The target is the Bsu YqfO NIF3/CutA domain: MVQISFYVPEIDLEIVKNAMFDAGAGRYNNYEQCAWQTIGMGQFKPIGDAHPTIGLLDKLEVIKEYKVEMICTDDHLPRALEAMKFAHPYEEIAYTVIKMENQ

The starting antibody Fv, with chains H: and L: each numbered sequentially (target residues take no prefix), is: VH: EVQLVESGGGVVQPGRSLRLSCAASGFTFSDYYMHWVRQAPGKGPEWVAVISGTYGLTHSADSVKGRFTISRDNSFNTLYLQMNSLGPEDTAVYYCARESQLSASIRSKAVLEFWGQGTLVTVSS VL: QSVLTQPPSVSGAPGQRVTISCTGSSSKFSAGNAVHWYQQLPGRAPKLLIFDNNHRLSGVPDRFSGSKSGTSASLAITGLQTEDEAYYYCQSRLTSSPSLVFGGGTKVTVL

Structure prediction before any mutation:
């Protein structure tokens, strides 16, 4: 069992979550579409050879985005990650996968 | 070298079906998303469909949804487009294209760097 | 109605600068959507020139450049040459969808 966390713009939030649910993420016992989400402010500063589509080189950008968390079995994880990447607007996605302790 | 070769085009009557193939070589096929793009005579390109690499997740343009099915066989390095219920509006050159991993920005996607030479589909009575 | 609108044609004398606009006109295209540019010669498949608004593909002459401001993108050709006569298309991914969209195309004529 793992926890998947990723960041996504509000306009893309539901389509990415639903793609991952369809791939088997967010299932726990007799519940499906299980996720937690929170709105926040992400930030980045493009540096070096970056050619940003949003923001300017060497200028800090702050953007409104959602953090989404959901659990996933190890068996569904590869398909769920491909679904996230397929539906997500960005080529490089900020996400993490954390192994959960056995109970 | 990357090569994409479409085949299966031809002249068909309205209401008929046709299956296009695209043979891929020179790269690890399963690592890349693949697209079909069509271009009607005298018009610009129109995107048709995309399929993801390993698990074959798909999305199609509204104009072909329910009629066209994109698929792939990763063991034979081949992309397919099954076209059903063809009409005159489907007459076009059909290209297969590889979605590139060229990105200088974490916020961009869907660059089509490599294209085949296309296969002509003509729907006429 | 096209999601991405381009002028049907532009023209210039050899050595001149021409620009081609690509303007979004739908809620399915935002300032955050990257724009890519393709050149198409007669009877050939489109060829990628510019990706991610302003990044030149390796081997593309530096007289080609791209820019984007808000929902409007532009391809510029400086030092126009006779071999630049072709159709040029912008392309993007739609907001909240894996779908792609192309502009209607612009014919560049070298006078």
């Amino acid at each position: 069992m793992v926890q998947i966390s990723f960041y996504v713009p509000e306009i893309d939030l539901e389509i990415v979550k639903n793609a991952m649910f369809d791939a088997g993420a967010g299932r726990y016992n007799n519940y499906e579409q299980c996720a937690w989400q929170t709105i926040g402010m992400g930030q980045f500063k493009p540096i070096g050879d970056a050619h940003p589509t949003i923001g300017l080189l060497d200028k800090l950008e702050v953007i409104k985005e959602y953090k989404v968390e959901m659990i996933c079995t190890d068996d569904h994880l590869p398909r769920a990650l491909e679904a996230m990447k397929f539906a997500h607007p960005y080529e490089e996605i900020a996400y993490t996968v954390i192994k959960m302790e056995n109970q | 070298e990357v090569q994409l070769v479409e085949s299966g085009g031809g002249v068909v009557q309205p209401g008929r079906s046709l299956r296009l193939s695209c043979a891929a070589s020179g790269f690890t096929f399963s690592d890349y998303y693949m697209h079909w793009v069509r271009q009607a005579p005298g018009k610009g390109p129109e995107w048709v469909a995309v399929i993801s690499g390993t698990y074959g997740l798909t999305h199609s343009a509204d104009s072909v949804k329910g009629r066209f099915t994109i698929s792939r066989d990763n063991s034979f390095n081949t992309l397919y487009l099954q076209m059903n219920s063809l009409g005159p509006e489907d007459t076009a050159v059909y290209y297969c294209a590889r979605e590139s991993q060229l990105s200088a920005s974490i916020r961009s996607k869907a660059v089509l760097e490599f294209w085949g030479q296309g296969t002509l589909v003509t729907v006429s009575s | 109605q096209s999601v991405l609108t381009q002028p049907p044609s532009v023209s210039g004398a050899p050595g001149q600068r021409v620009t081609i606009s690509c303007t979004g006109s739908s809620s399915k295209f935002s300032a955050g959507n990257a724009v890519h540019w393709y050149q198409q010669l007669p009877g050939r498949a489109p060829k990628l020139l510019i990706f991610d608004n302003n990044h030149r593909l390796s081997g593309v002459p530096d007289r080609f450049s791209g820019s984007k401001s808000g929902t409007s993108a532009s391809l510029a050709i400086t030092g126009l040459q006779t071999e630049d006569e072709a159709y040029y298309y912008c392309q993007s991914r739609l907001t909240s969808s894996p779908s792609l969209v192309f502009g209607g195309g612009t014919k560049v004529t070298v006078l």

All structures and effects on binding here are a prediction model's presumably reasonable guesses, not measurements.

The first mutant, L:S96→G + L:P98→L in CDR-L3, is superior by the score and becomes the parent, the design on which the next mutants are built. Glycine gives up the serine's hydrogen bonds to I11 and D12, while leucine keeps the proline's contact with F86 and also reaches A87. Broader nonpolar packing plausibly outweighs the lost bonds, though the two mutations cannot be judged separately.

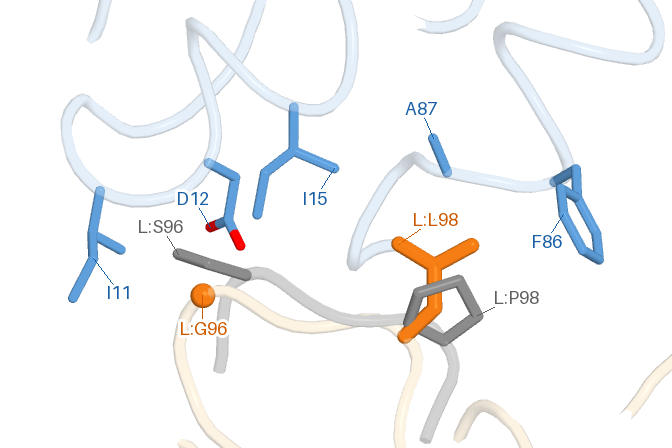
L:S96→G + L:P98→L near I11, D12, I15, F86 and A87, with old side chains gray, new ones orange and target residues blue. In every panel, a dashed line is a polar contact in that particular model; some don't hold up in repeat predictions, and the text doesn't count them.

H:Y55→S, in CDR-H2, is predicted to be very harmful. The parent's tyrosine lies against P78, R79 and E82 on a target helix, and its backbone hydrogen-bonds to R79 and E82. With serine, the model cannot place the antibody reliably. So small a side chain probably fails to cover this helical surface.

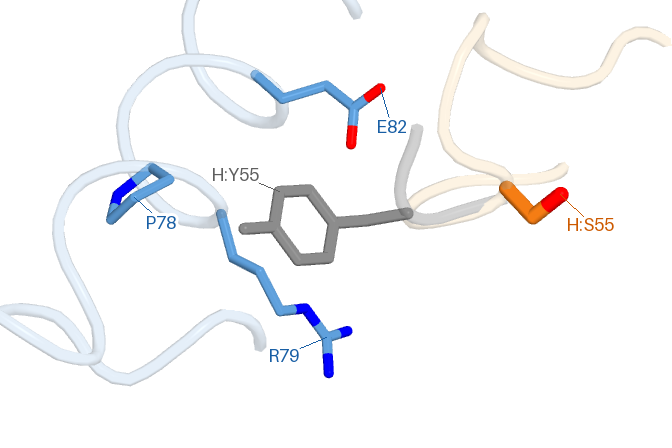
H:Y55→S beside target residues P78, R79 and E82.

H:S52→R + H:I106→Y + H:R107→I is far inferior by the score. In the parent, H:S52 hydrogen-bonds to E82 and sits against F86, while H:I106 and H:R107 in CDR-H3 both touch Y90. The mutant has no dependable binding geometry to inspect. Crowding by arginine in the serine's small space is one possible cause.

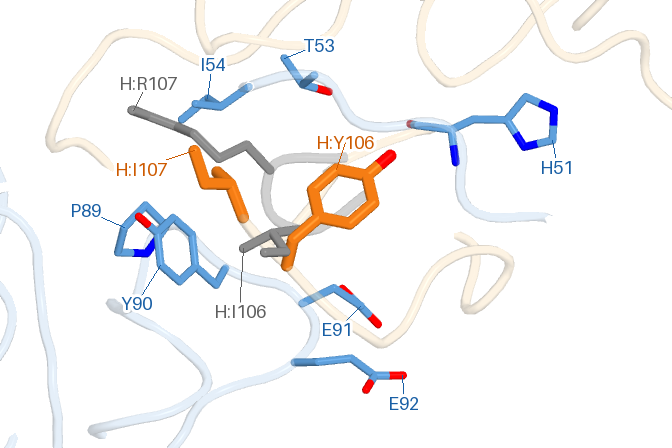
H:I106→Y + H:R107→I laid onto the parent's pose, near I54, P89, Y90 and E91.

The combination H:L57→R + H:I106→L + L:L98→Y is predicted to do severe harm. It replaces leucines that meet F86 from both chains, along with an isoleucine resting on Y90, and the resulting complex is uncertain. Charge or extra bulk around the F86 ring may be poorly tolerated.

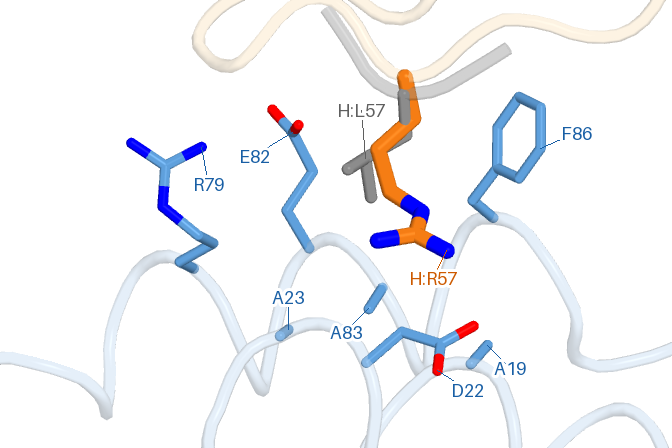
H:L57→R with target residues including R79, E82, A83 and F86.

L:R93→W, in CDR-L3, is inferior by the score. Arginine hydrogen-bonds to the backbone of A87, whereas tryptophan only grazes P89. New heavy-chain contacts, including H:K109 against P89, do not make up the difference. This lone mutation suggests that a long, flexible donor serves here better than a large ring.

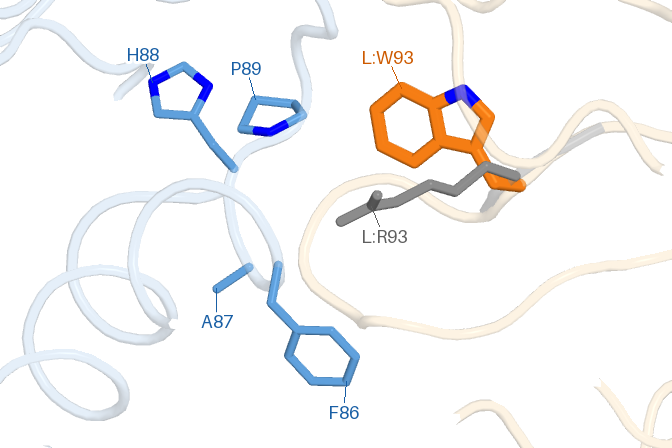
L:R93→W beside F86, A87, H88 and P89.

H:Y55→F + L:H55→Y is predicted to be harmless but no real gain, so the parent stays. Phenylalanine preserves the contacts with P78, R79 and E82, which suggests that the hydroxyl of H:Y55 is dispensable. In CDR-L2, tyrosine touches and hydrogen-bonds to the target's H51, as the histidine does.

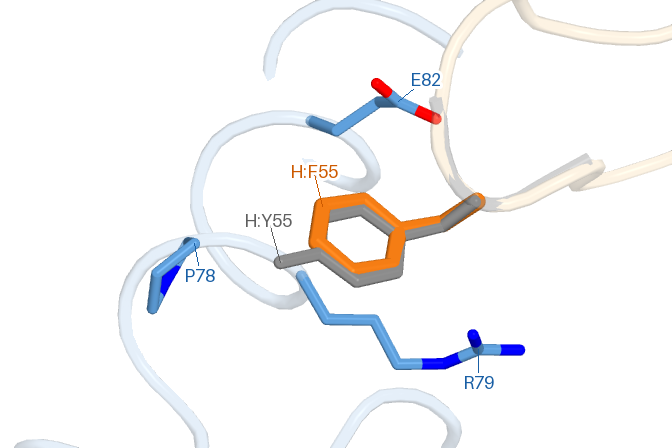
H:Y55→F with P78, R79 and E82 of the target.

By the score, H:V50→M + H:G53→Y + H:I106→N is inferior. Methionine still meets F86, and tyrosine, like the glycine, hardly reaches E82. Asparagine stays against Y90 but lacks the isoleucine's backbone-to-backbone hydrogen bond with E91. That loss may contribute, as may the added bulk in CDR-H2.

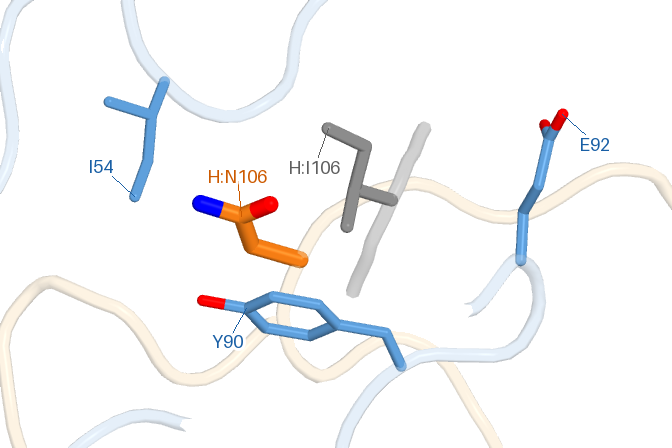
H:I106→N near I54, Y90 and E92.

H:Q101→P + L:H55→Y + L:T95→S is predicted to be helpful, and all three mutations carry forward. Proline brushes E91, where glutamine has no lasting contact, and serine keeps the threonine's contact with I11. Tyrosine adds a hydrogen bond to the backbone of the target's H51, and H:I106 now reaches E92. Since the same tyrosine brings no gain alongside H:Y55→F, the benefit may depend on its companions, perhaps through proline stiffening CDR-H3.

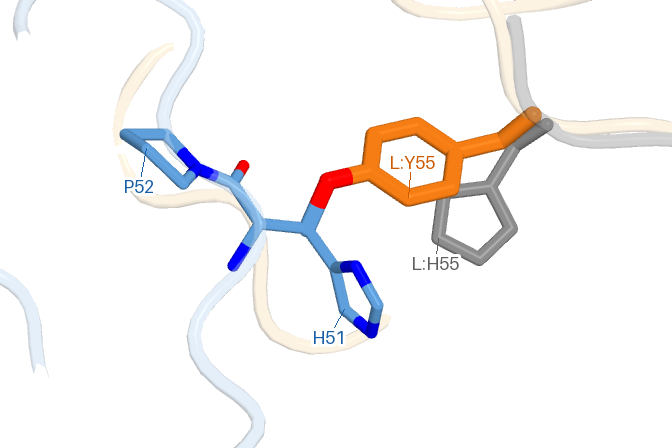
L:H55→Y beside target residues H51 and P52.

H:L57→K + L:R93→F is much inferior by the score to this new parent. It removes a leucine lying against E82, A83 and F86 and an arginine bonded to the backbone of A87 and H88. No trustworthy arrangement emerges. Both changes could hurt, since lysine brings charge to a largely nonpolar patch and the phenylalanine ring has no hydrogen-bond donor.

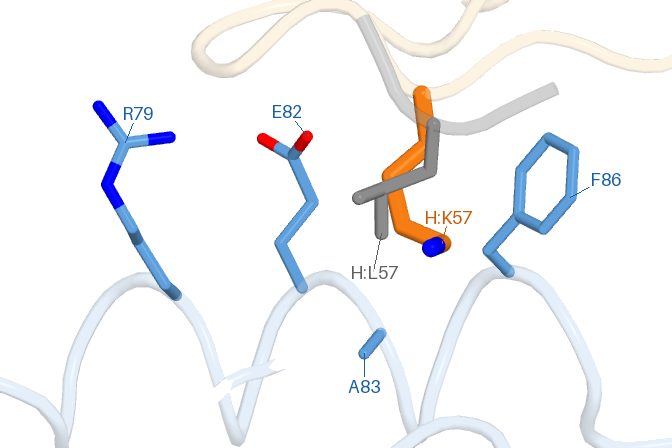
H:L57→K near R79, E82, A83 and F86.

The mutant H:L57→Y + H:T58→N + L:G96→P is predicted to be harmful. Tyrosine retains the leucine's packing and adds a hydrogen bond to the R79 backbone, while H:58 stays at the fringe of F86. Proline, which has no backbone NH, loses the glycine's bond to D12 and takes over the I11 contact from L:S95. That exchange may be costly, but with other contacts gained, the cause is unclear.

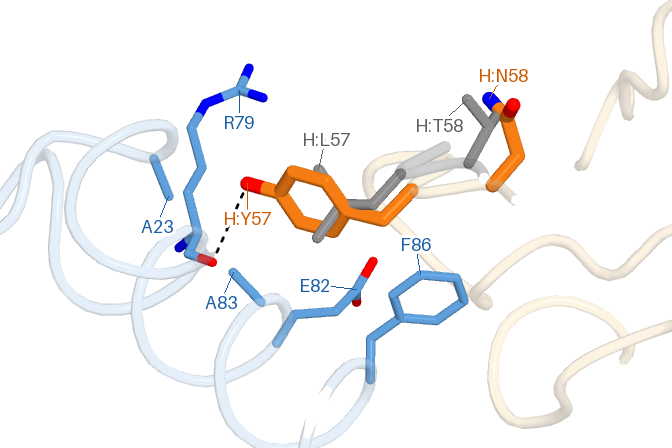
H:L57→Y + H:T58→N near A23, R79, E82, A83 and F86.

H:V50→W is inferior by the score. Both side chains contact F86, and elsewhere H:R107 loses touch with I54. Valine seems to fill this space adequately, and a larger residue may shift the fit, a reading consistent with the earlier methionine mutant.

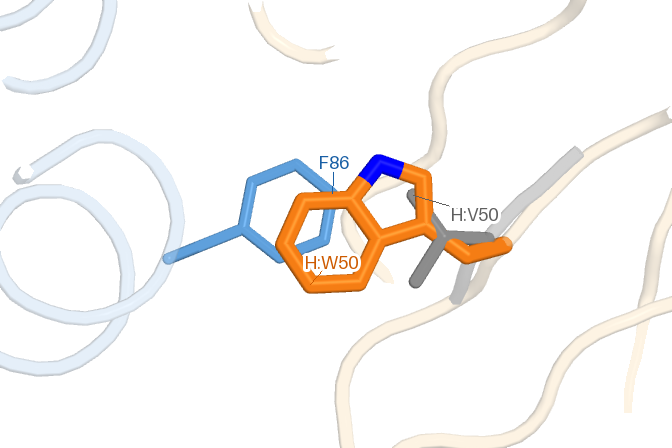
H:V50→W beside the target's F86.

H:G53→K is predicted to be helpful and joins the parent. Glycine only skims E82, whereas lysine hydrogen-bonds to it through the main chain. H:P101 also settles against E91, while H:I106 leaves E92. No salt bridge to E82 appears, so the gain may come from a better loop conformation or a looser attraction between the opposite charges.

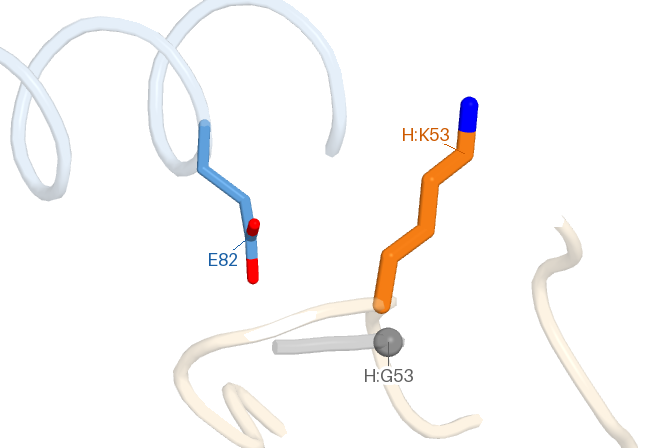
H:G53→K beside the target's E82.

H:G56→P + L:L98→P comes out far inferior by the score. H:56 loses its marginal contact with E82. At L:98, the return to proline turns packing against F86 and A87 into a faint touch on I15 and F86. This agrees with the first mutant in favoring leucine, although proline in place of a flexible glycine could also strain CDR-H2.

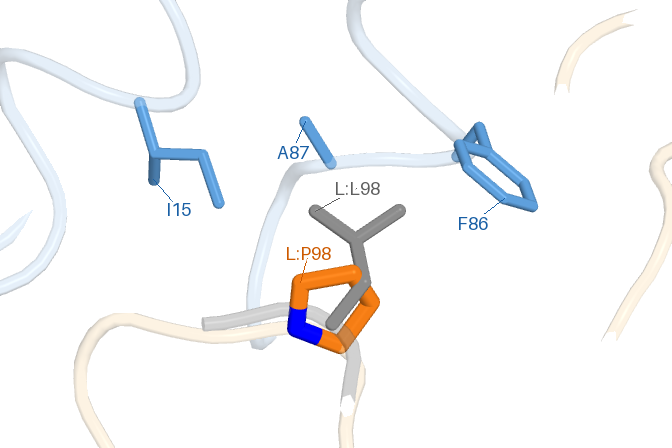
L:L98→P near I15, F86 and A87.

H:S100→T + H:L102→V + L:G32→E is superior by the score and becomes the parent. None of the old residues holds a steady contact. Now glutamate in CDR-L1 rests against I54, presumably through its methylene groups, valine grazes E91, and threonine stays clear of the target. H:R107 leaves Y90. The added I54 contact is a plausible benefit, but a reshaped CDR-H3 could matter too.

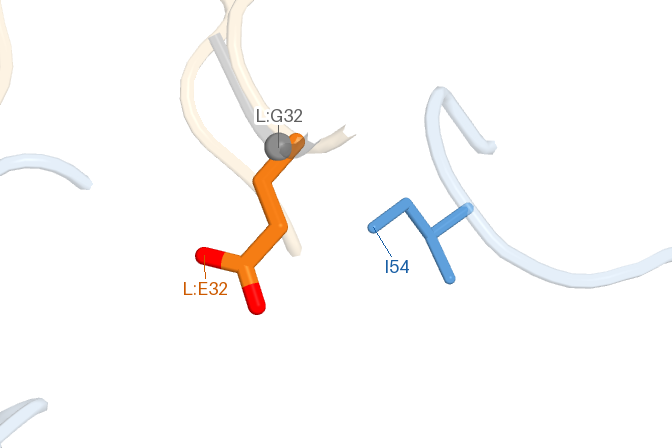
L:G32→E beside the target's I54.

H:Y55→N is predicted to be harmful. Asparagine hydrogen-bonds to the R79 backbone and still meets E82, but the ring's packing against P78 and R79 disappears. H:S52 and H:L57 also stop packing against E82. An added polar bond is apparently a poor substitute for broad coverage of the helix.

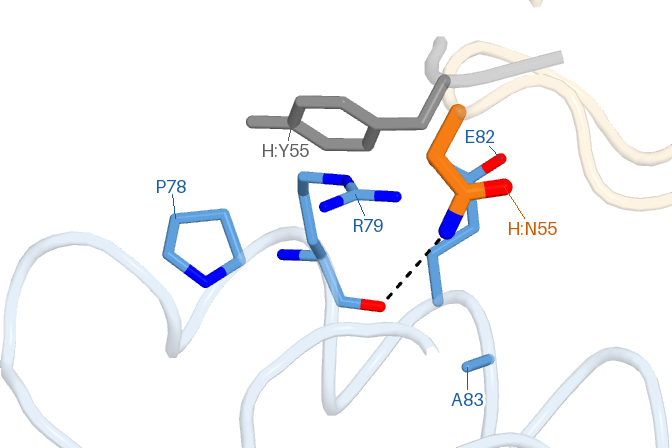
H:Y55→N near P78, R79, E82 and A83.

By the score, H:T54→N + H:P101→H + H:A104→T is inferior. H:54 keeps its backbone bond to E82, histidine keeps the proline's contact with E91 and adds a hydrogen bond, and H:104 remains peripheral. These contacts do not explain the decline. A change in loop shape is one possibility.

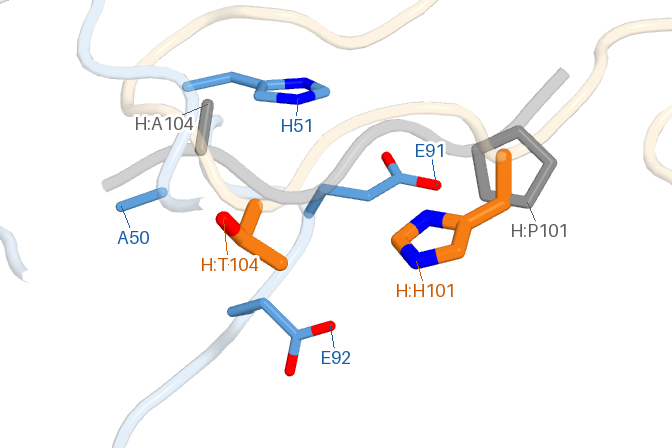
H:A104→T + H:P101→H near target residues A50, H51, E91 and E92.

H:R107→V + H:K109→M is predicted to be very harmful. In the parent, arginine forms a salt bridge with D12, and lysine hydrogen-bonds to the backbone of K85, F86 and H88 while lying along P89 and Y90. Its positive charge suits the carbonyls exposed at a helix end. Neither nonpolar replacement can make these bonds. Valine instead meets T53 and I54, and methionine just reaches T53, suggesting that CDR-H3 shifts without its polar anchors.

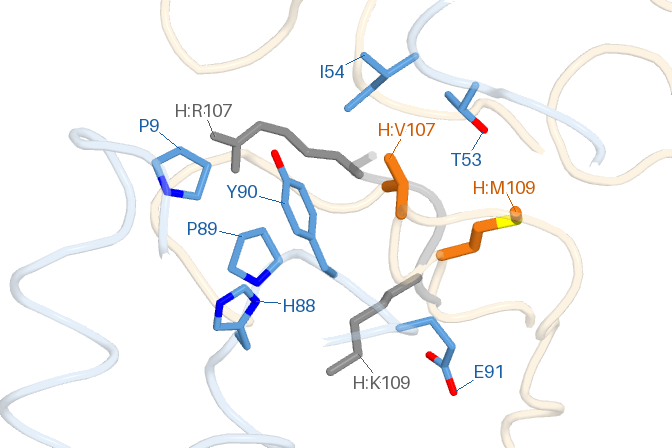
H:R107→V + H:K109→M near T53, I54, H88, P89 and Y90.

H:Y55→L + H:V102→L + L:N33→L is greatly inferior by the score. Leucine at H:55 keeps R79 and E82 but misses P78, H:102 loses its slight touch on E91, and L:33 gains a contact with I11. The H:K53 bond to E82 vanishes, and the D12 salt bridge passes from H:R107 to L:R93. Loss of the ring is a likely contributor, given the other H:55 mutants, though it is not isolated here.

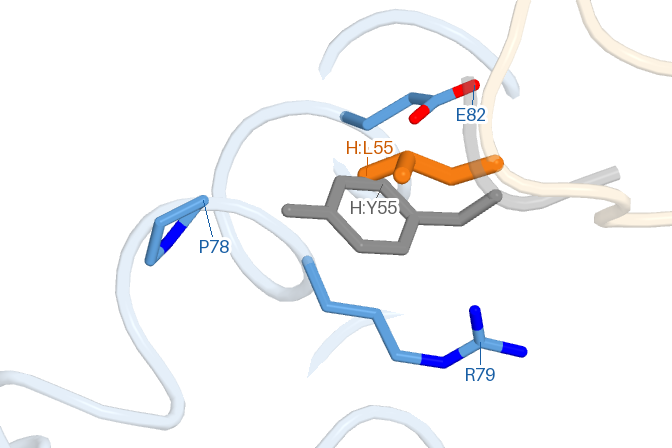
H:Y55→L beside P78, R79 and E82.

The best design is the last parent, far superior to the start by the score and with a confidently predicted interface. It carries H:G53→K + H:S100→T + H:Q101→P + H:L102→V + L:G32→E + L:H55→Y + L:T95→S + L:S96→G + L:P98→L.

Its sequence is: VH: EVQLVESGGGVVQPGRSLRLSCAASGFTFSDYYMHWVRQAPGKGPEWVAVISKTYGLTHSADSVKGRFTISRDNSFNTLYLQMNSLGPEDTAVYYCARETPVSASIRSKAVLEFWGQGTLVTVSS VL: QSVLTQPPSVSGAPGQRVTISCTGSSSKFSAENAVHWYQQLPGRAPKLLIFDNNYRLSGVPDRFSGSKSGTSASLAITGLQTEDEAYYYCQSRLSGSLSLVFGGGTKVTVL

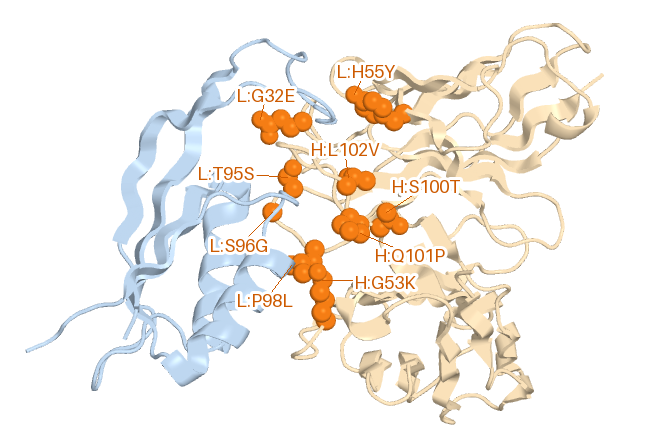
The whole final complex, with the target pale blue, the binder pale orange and side chains that differ from the start as orange spheres.

The predictions favor a binder that surrounds F86 with close-fitting, mostly nonpolar side chains: H:Y33, H:V50, H:L57 and L:L98. Along the same helix, they favor an aromatic ring at H:55 over P78 and R79, with E82 held by the small H:S52 and the backbone of H:K53 and H:T54. At the helix end they favor long, positive donors, H:K109 and L:R93, reaching the target backbone, while H:R107 pairs with D12. At the edges, L:Y55 meets the target's H51, L:E32 meets I54, and small residues at L:95 and L:96 meet I11 and D12, although these choices are supported only in combination.

The clearest things to avoid, judging from single mutations, are a small polar residue at H:55 and tryptophan at H:50 or L:93. Combined mutations also argue, less directly, against positive charge at H:57, bulk at H:52, proline at H:56 or L:98, and nonpolar replacements for H:R107 and H:K109.